Target, a YfcL family protein: MGSSMDFDQLVEQLETVFDEAVVSGTDDELFASGYLRGHFDLVVAQLEMAGETQPENIMPALREAVHKTRHELSPADQAHINNVIDKLALKATNGNAA

Starting antibody Fv, numbered sequentially along each chain: VH: QVQLVQSGAEVKKPGASVKVSCKASGYTFTDYFLHWVRQAPGQGLEWMGYIIPLGGMTSYHQNFKDRVTMTRDTSISTAYMELSRLRSDDTAVYYCARQKEMFPGRYHLDIWGQGTTVTVSS VL: DIVMSQSPSSLSASVGDRVTITCKSSQSLSLSSLASHLLAWYQQKPGKSPKLLIYWASTRASGVPDRFSGSGSGTDFTLTISSLQPEDFATYYCQQDFGVVTFGQGTKLEIK

Here is the predicted structure of the unmutated complex.
């Protein structure tokens, strides 16, 4: 309980957020989660290939990837995406604190 | 000259597994997501999931999550889809398809393999 | 899962006709600009792989004749063939990426 999750364990935990949105999310959550899942998968792949597999690298990399593409999104879509990012960040913090 | 070439037709019994290969040529294999889509006889297209050849990350449709495994070998530019515990309603043509751009959230598929017929019968 | 419903399921038409196929989402997709960008249309001839026709709801793929056009937003999308040619007899599928990739059930276009 005192050790932090490793990279692979955190990826699995964060995937549950996307899985829950598919099953029980609102239309806006489903859209935001689908958009984010692609970015998340790419970010994880890029971190692994770069050998930067510290778990604390995931959320900053994801935020940066989404920030770079924000101009294609309406303000409402950006808000929905940020809500899902907040759920991911909470899961990442709780996983590390546990 | 961009193409995806799939392995040949398979005949399987219920309960078995099948592994379909998809070899890419004419482009940089690791620059694009690769999707798997199937089509039962006389039916429409059913998305199964994708793999990112860079790093091997996968995302599966819930209906297949327990039975599908997608892998790749970047040294030979080849992706694989394995479906286990086959049933007769898994009889279909299985396609691999390239995502047009390495840009998440835009999953339109511009290059398709020729398809692999998998027949599941007793 | 979102269901994409195409209409009609099949239709017969003559060379030169204007043909319209619709695609509807079972759930309201956000009215955001990105939602309208997540729709593609594919053409499939018997025994062949699908071919991308339209992406981002209205952008023709390379090499696709300008008689093919796409439109729509929200839940309702349309593929139009302005003057049907003999090579256009095929099955057409819409595809939406909204959480999961989803295809419509297809529209078979036959010669009258």
């Amino acid at each position: 309980m005192g050790s932090s999750m490793d990279f692979d364990q955190l990826v699995e935990q964060l995937e549950t957020v996307f899985d829950e949105a598919v099953v029980s999310g609102t239309d806006d959550e489903l859209f935001a989660s689908g958009y984010l899942r692609g970015h998340f998968d790419l970010v994880v792949a890029q971190l692994e290939m770069a050998g930067e597999t510290q778990p604390e690298n995931i959320m900053p990399a994801l935020r940066e990837a989404v920030h770079k593409t924000r101009h294609e999104l309406s303000p409402a879509d950006q808000a929905h995406i940020n809500n899902v990012i907040d759920k991911l960040a909470l899961k990442a913090t709780n996983g590390n604190a546990a | 000259q961009v193409q995806l070439v799939q392995s040949g037709a398979e005949v399987k019994k219920p309960g078995a597994s099948v592994k379909v290969s998809c070899k890419a040529s004419g482009y940089t294999f690791t620059d694009y997501f690769l999707h798997w889509v199937r089509q039962a006889p006389g039916q429409g297209l059913e998305w199964m999931g994708y793999i990112i050849p860079l790093g091997g990350m996968t995302s599966y449709h819930q209906n297949f999550k327990d039975r599908v495994t997608m892998t790749r070998d970047t040294s030979i530019s080849t992706a694989y889809m394995e479906l286990s515990r086959l049933r007769s309603d898994d009889t279909a043509v299985y396609y691999c398809a390239r995502q047009k751009e390495m840009f998440p959230g835009r999953y339109h598929l511009d290059i398709w393999g020729q398809g692999t017929t998998v027949t599941v019968s007793s | 899962d979102i269901v994409m419903s195409q209409s009609p399921s099949s239709l017969s038409a003559s060379v030169g006709d204007r043909v319209t196929i619709t695609c509807k989402s079972s759930q309201s997709l956000s009215l955001s600009s990105l939602a309208s960008h997540l729709l593609a249309w594919y053409q499939q001839k018997p025994g062949k792989s699908p071919k991308l026709l339209i992406y981002w709801a209205s952008t023709r793929a390379s090499g696709v004749p300008d008689r093919f056009s796409g439109s729509g937003s929200g839940t309702d999308f349309t593929l139009t063939i302005s003057s049907l040619q003999p090579e256009d007899f095929a099955t057409y599928y819409c595809q939406q990426d909204f959480g999961v990739v989803t295809f419509g059930q297809g529209t078979k276009l036959e010669i009258k």

All structures and binding effects described here are computed predictions, not measurements.

## Candidate 1: VH G105N

What happens when a glycine in CDR-H3 becomes asparagine, in VH G105N?

Result: The modelled interaction gets much stronger. Gly105 has no consistent contact, whereas Asn105 rests against target Tyr35 and hydrogen-bonds to its backbone, which probably anchors the loop. Elsewhere, VH Gln62 meets target Val22 and VL Leu34 reaches target Glu72, while VL Ile2 leaves target Leu30. This becomes the working design.

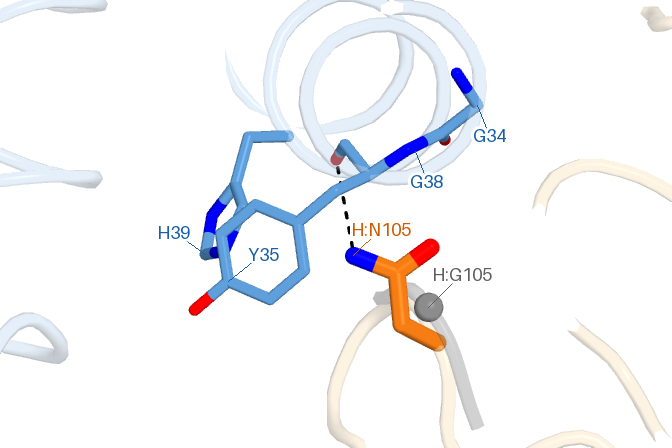
VH G105N, with the old residue in gray, the new in orange, and target Gly34, Tyr35, Gly38 and His39 in blue. These views use one predicted model apiece and draw its polar contacts as dashes; some don't hold up in repeat predictions, and the text doesn't count them.

## Candidate 2: VH M57R + VL G99D

How do new charges in CDR-H2 and CDR-L3 fare, with VH M57R + VL G99D?

Result: The pair ranks far worse than the working design. VH Arg57 keeps methionine's packing against target Asp41 and Val44 and forms salt bridges with Glu15 and Asp41. However, it sits near the positively charged target Arg37, and the backbone hydrogen bond between VH Thr58 and Arg37 disappears. VL position 99 only grazes the target either way. Repulsion or a poorly solvated aspartate could be responsible.

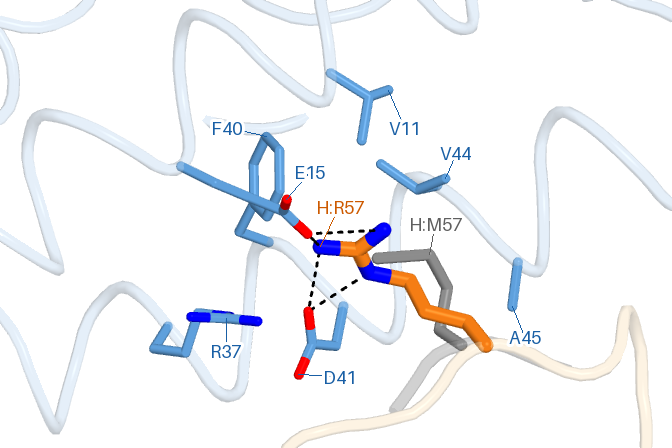
VH M57R among target residues including Glu15, Arg37, Asp41 and Val44.

## Candidate 3: VH G55I

What does a branched side chain do in CDR-H2, with VH G55I?

Result: It ranks far worse. Gly55 lightly brushes target Ala45, Glu48 and Met49, and the isoleucine variant cannot be placed reliably on the target. The loop may need glycine's small size or backbone freedom.

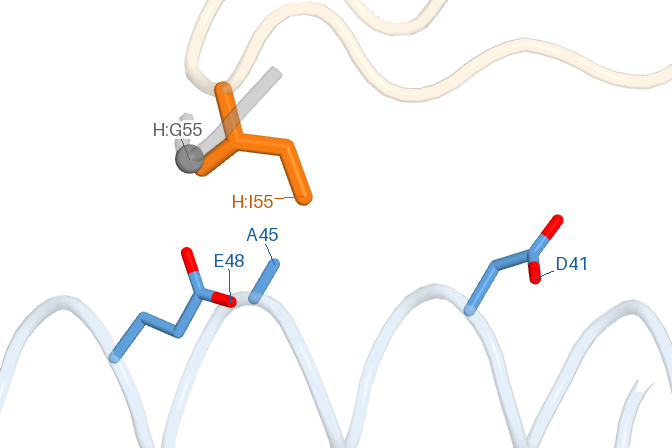
VH G55I near target Asp41, Ala45 and Glu48.

## Candidate 4: VH S59E + VL S28D

What if serines in CDR-H2 and CDR-L1 turn acidic, through VH S59E + VL S28D?

Result: The modelled interaction gets weaker. VH Ser59 skims target Arg37 and Asp41. Glutamate packs against Arg37 but brings its negative charge close to Asp41, a plausible cost. VL position 28 has no stable contact before or after, though its edit may still contribute.

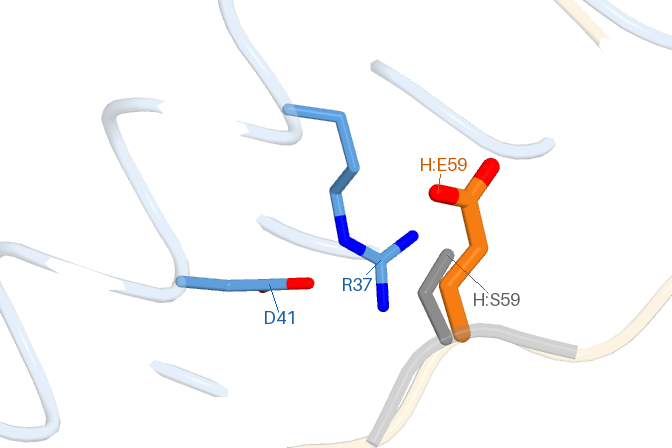
VH S59E beside target Arg37 and Asp41.

## Candidate 5: VL L34I

Does moving a side-chain branch in CDR-L1 matter, as in VL L34I?

Result: The ranking is essentially unchanged. Leucine lies against target Tyr35 and Glu72, and isoleucine keeps only Glu72. VH Met57 picks up target Val11, perhaps offsetting the loss. The working design keeps leucine.

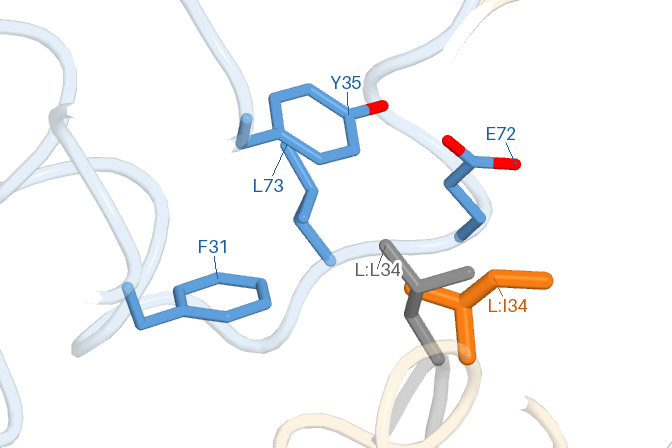
VL L34I with target Phe31, Tyr35, Glu72 and Leu73.

## Candidate 6: VH Y50S + G55D

How does CDR-H2 respond to losing a ring and gaining an acid, in VH Y50S + G55D?

Result: This candidate ranks far worse. Tyr50 packs against target Asp41 and hydrogen-bonds to it, and serine is probably too short to do the same. Replacing Gly55 may also hurt, but with no dependable model of the complex, both explanations are tentative.

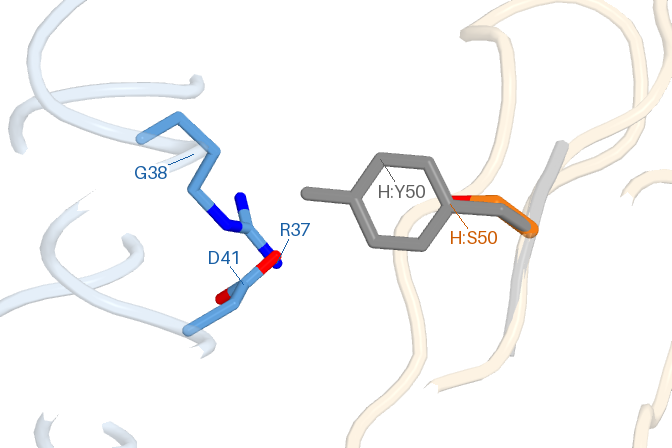
VH Y50S, overlaid on the working design's pose, with target Arg37, Gly38 and Asp41.

## Candidate 7: VH Y50H

What about a smaller polar ring at the same position, VH Y50H?

Result: The modelled interaction is much weaker. His50 retains the hydrogen bond to target Asp41 but loses tyrosine's packing there. Target Tyr35 also trades its contact with VL Leu34 for one with VL Phe98. The hydrogen bond alone appears insufficient without the larger ring's fit.

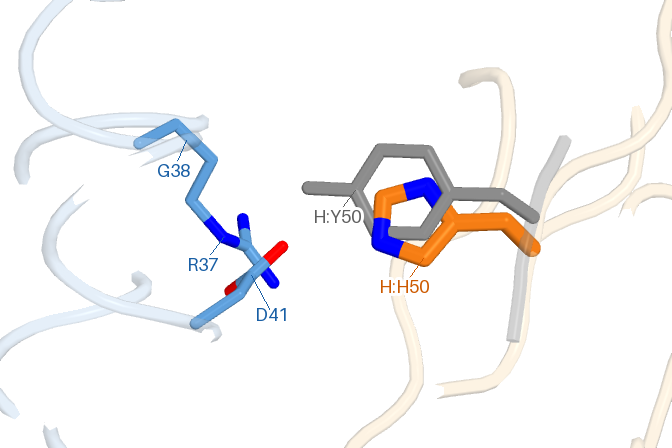
VH Y50H facing target Arg37, Gly38 and Asp41.

## Candidate 8: VH P104L

What follows when the CDR-H3 proline gives way to leucine, in VH P104L?

Result: The design ranks far worse. Pro104 nestles against target Gly38, His39 and Leu42, while the leucine variant has no trustworthy pose. Proline's compact ring restricts the backbone, so it may both shape the loop and fit this stretch of helix.

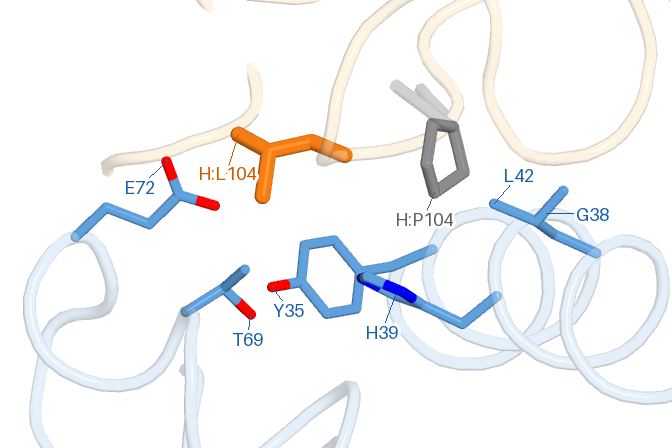
VH P104L with target residues including Gly38, His39 and Leu42.

## Candidate 9: VH F33W

How does a larger aromatic ring fare in CDR-H1, with VH F33W?

Result: The modelled interaction gets stronger. Phe33 touches target Leu42, and tryptophan keeps that contact while extending to Gly38. A glycine leaves a hollow on a helix surface, which the broader ring likely covers. The edit joins the working design.

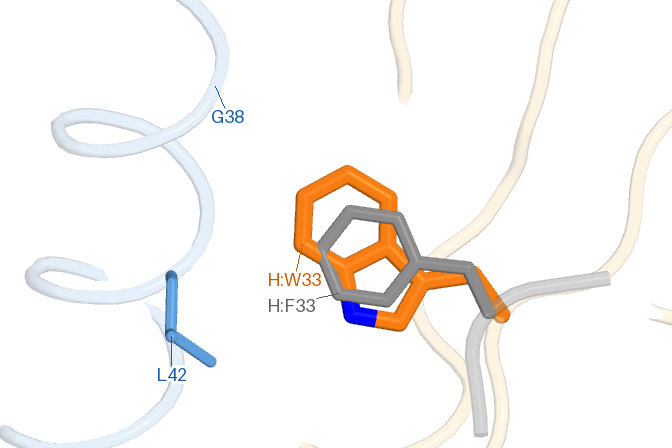
VH F33W next to target Gly38 and Leu42.

## Candidate 10: VL S32Q + L34F

What comes of enlarging two CDR-L1 side chains, through VL S32Q + L34F?

Result: The pair ranks better. Ser32 only grazes target Glu72, Leu73 and Ser74, whereas the longer glutamine settles against Ser74. Leu34, which in the current working design packs only against target Glu72, becomes a ring that also meets Phe31 and Tyr35. VH Phe103 gains contact with target His39 too. Aromatic packing is a plausible benefit, although neither edit is tested alone. Both are carried forward.

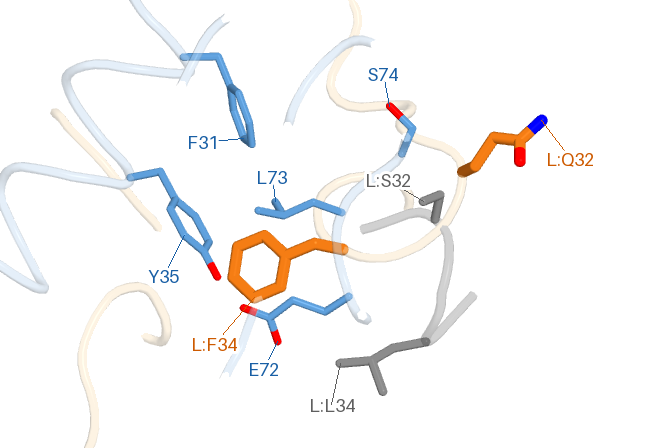
VL S32Q + L34F with target Phe31, Tyr35, Glu72, Leu73 and Ser74.

## Candidate 11: VH Y107S

What is the effect of trimming a CDR-H3 tyrosine, in VH Y107S?

Result: The modelled interaction weakens sharply. Tyr107 makes only glancing contact with target Gly38, and serine has no lasting contact. Other losses lie further off: VH Phe103 leaves target His39 and Thr69, and VH Met57 leaves Val11. This suggests that the tyrosine supports other binding residues.

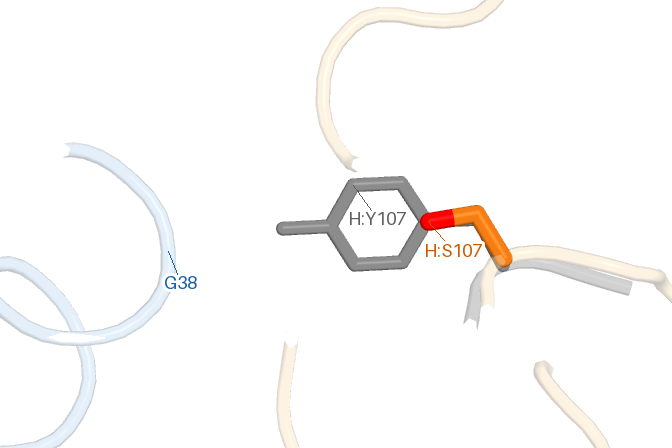
VH Y107S near target Gly38.

## Candidate 12: VH G55V + VL A35T

How does a little added bulk in CDR-H2 and CDR-L1 play out, with VH G55V + VL A35T?

Result: It ranks far worse. VH Val55 packs against target Ala45 and Met49, where glycine hardly engages the surface. VL Thr35 loses alanine's faint contact with target Phe31, and VH Met57 loses target Val11. These contacts do not readily explain so large a drop. Strain from replacing glycine would fit the other variants at position 55, but the threonine may share the blame.

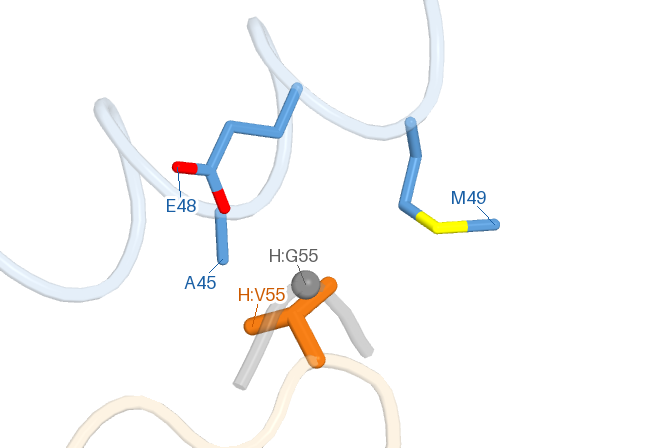
VH G55V beside target Ala45, Glu48 and Met49.

## Candidate 13: VH S59Y

What does a large, uncharged residue do in CDR-H2, with VH S59Y?

Result: The modelled interaction stays about the same. Tyrosine lies against target Arg37, which serine merely skims, but the added contact brings no clear benefit. The working design keeps serine.

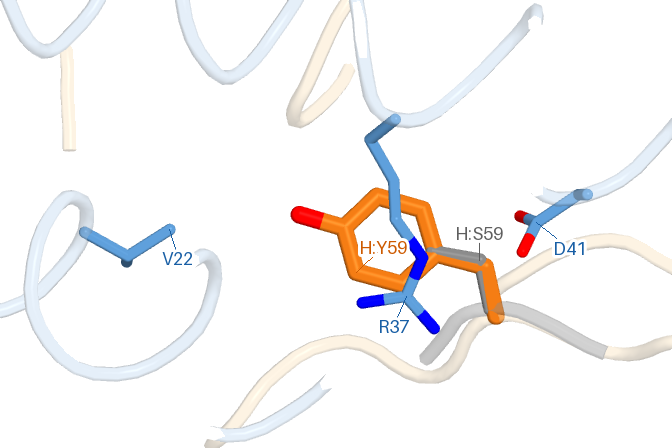
VH S59Y with target Val22, Arg37 and Asp41.

## Candidate 14: VH N105T

How does threonine compare with the CDR-H3 asparagine, in VH N105T?

Result: Threonine ranks worse. It still touches target Tyr35 but loses the hydrogen bond to that residue's backbone, probably because its hydroxyl cannot reach as far as asparagine's amide.

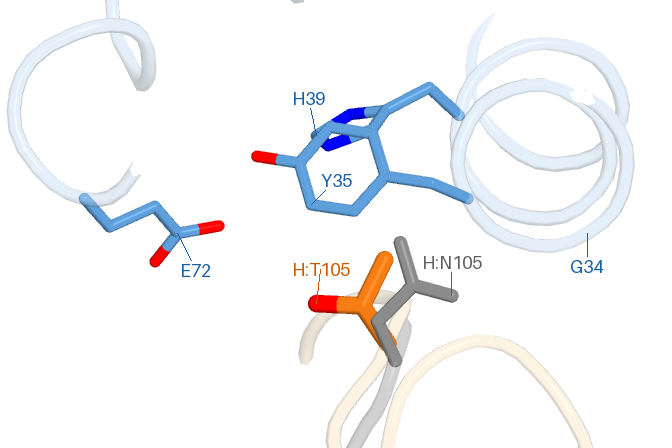
VH N105T with target Gly34, Tyr35, His39 and Glu72.

## Candidate 15: VH N105F

And how does an aromatic ring compare there, in VH N105F?

Result: The modelled interaction gets much weaker. Phenylalanine spreads across target Phe31, Gly34 and Tyr35 but cannot make asparagine's hydrogen bond. VH Tyr50 also stops packing against target Asp41, and VL Phe98 leaves target Phe31, suggesting that the ring crowds its neighbours.

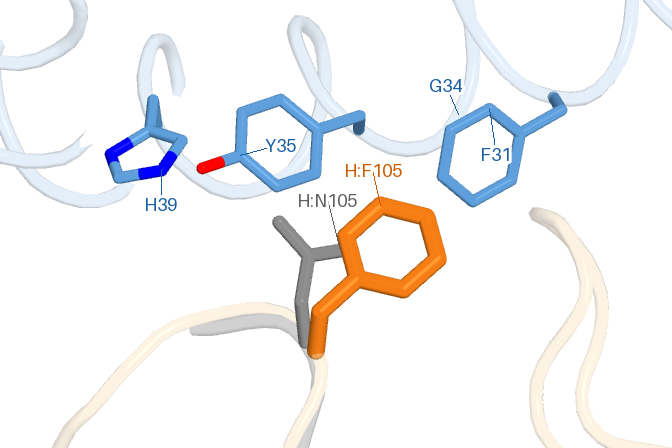
VH N105F among target Phe31, Gly34, Tyr35 and His39.

## Candidate 16: VH Y107F + VL F34W

What do aromatic swaps in CDR-H3 and CDR-L1 bring, with VH Y107F + VL F34W?

Result: Together they rank far worse. VL Trp34 meets target His71 instead of Phe31, Tyr35 and Glu72. VH Phe107 loses tyrosine's light touch on target Gly38, and VH Phe103 comes away from target His39 and Thr69. Tryptophan may be too large for its site, or the tyrosine hydroxyl may matter, and this pair cannot separate the two.

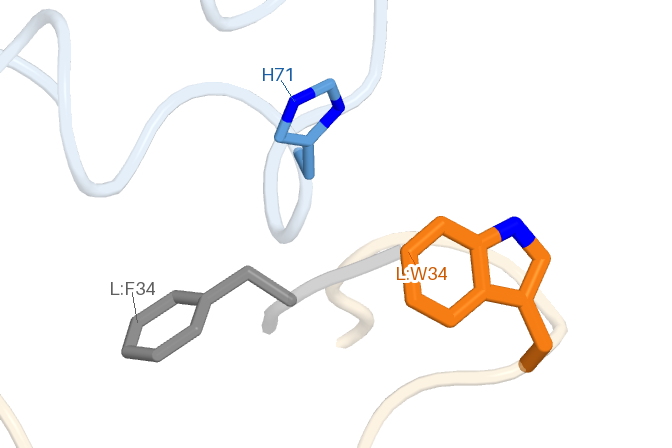
VL F34W near target His71, with the old binder overlaid on the new pose.

## The final design and what the target wants

Candidate 10 is the best overall. It carries VH F33W + G105N and VL S32Q + L34F, ranks far better than the start, and has a confidently predicted interface.

Final sequence: VH: QVQLVQSGAEVKKPGASVKVSCKASGYTFTDYWLHWVRQAPGQGLEWMGYIIPLGGMTSYHQNFKDRVTMTRDTSISTAYMELSRLRSDDTAVYYCARQKEMFPNRYHLDIWGQGTTVTVSS VL: DIVMSQSPSSLSASVGDRVTITCKSSQSLSLQSFASHLLAWYQQKPGKSPKLLIYWASTRASGVPDRFSGSGSGTDFTLTISSLQPEDFATYYCQQDFGVVTFGQGTKLEIK

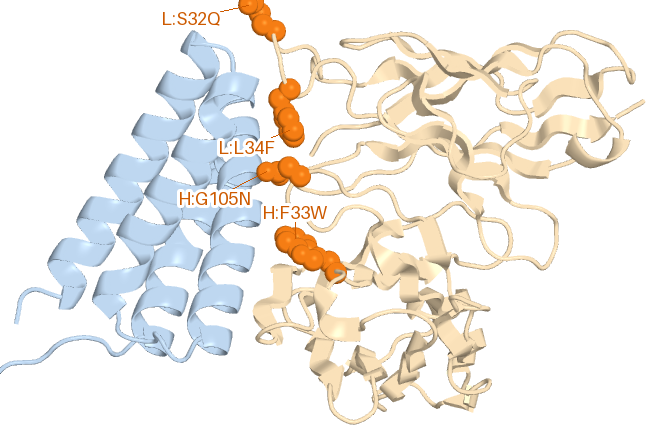
The whole final complex, with the target pale blue, the binder pale orange, and side chains that differ from the start as orange spheres.

The predictions favor close packing along the target's helical surface from Phe31 to Leu42, secured by well-placed hydrogen bonds. In VH, that means asparagine at 105 for the backbone of target Tyr35, tyrosine at 50 for Asp41, and Trp33 and Pro104 over Gly38 and Leu42. In VL, they favor Phe34 against target Phe31 and Tyr35, together with Gln32 against Ser74. Salt bridges from VH Lys65 to target Asp19 and VH Arg106 to target Glu72 persist, though no edit tests them.

The predictions also favor keeping VH Gly55 and Tyr107, which seem to matter for loop shape despite scant contact. They argue against bulk at VH 105 and, less certainly because the edits come in pairs, against tryptophan at VL 34 and new charges beside like charges at target Arg37 and Asp41. Extra contact appears most useful when it leaves the existing hydrogen bonds and loop shapes intact.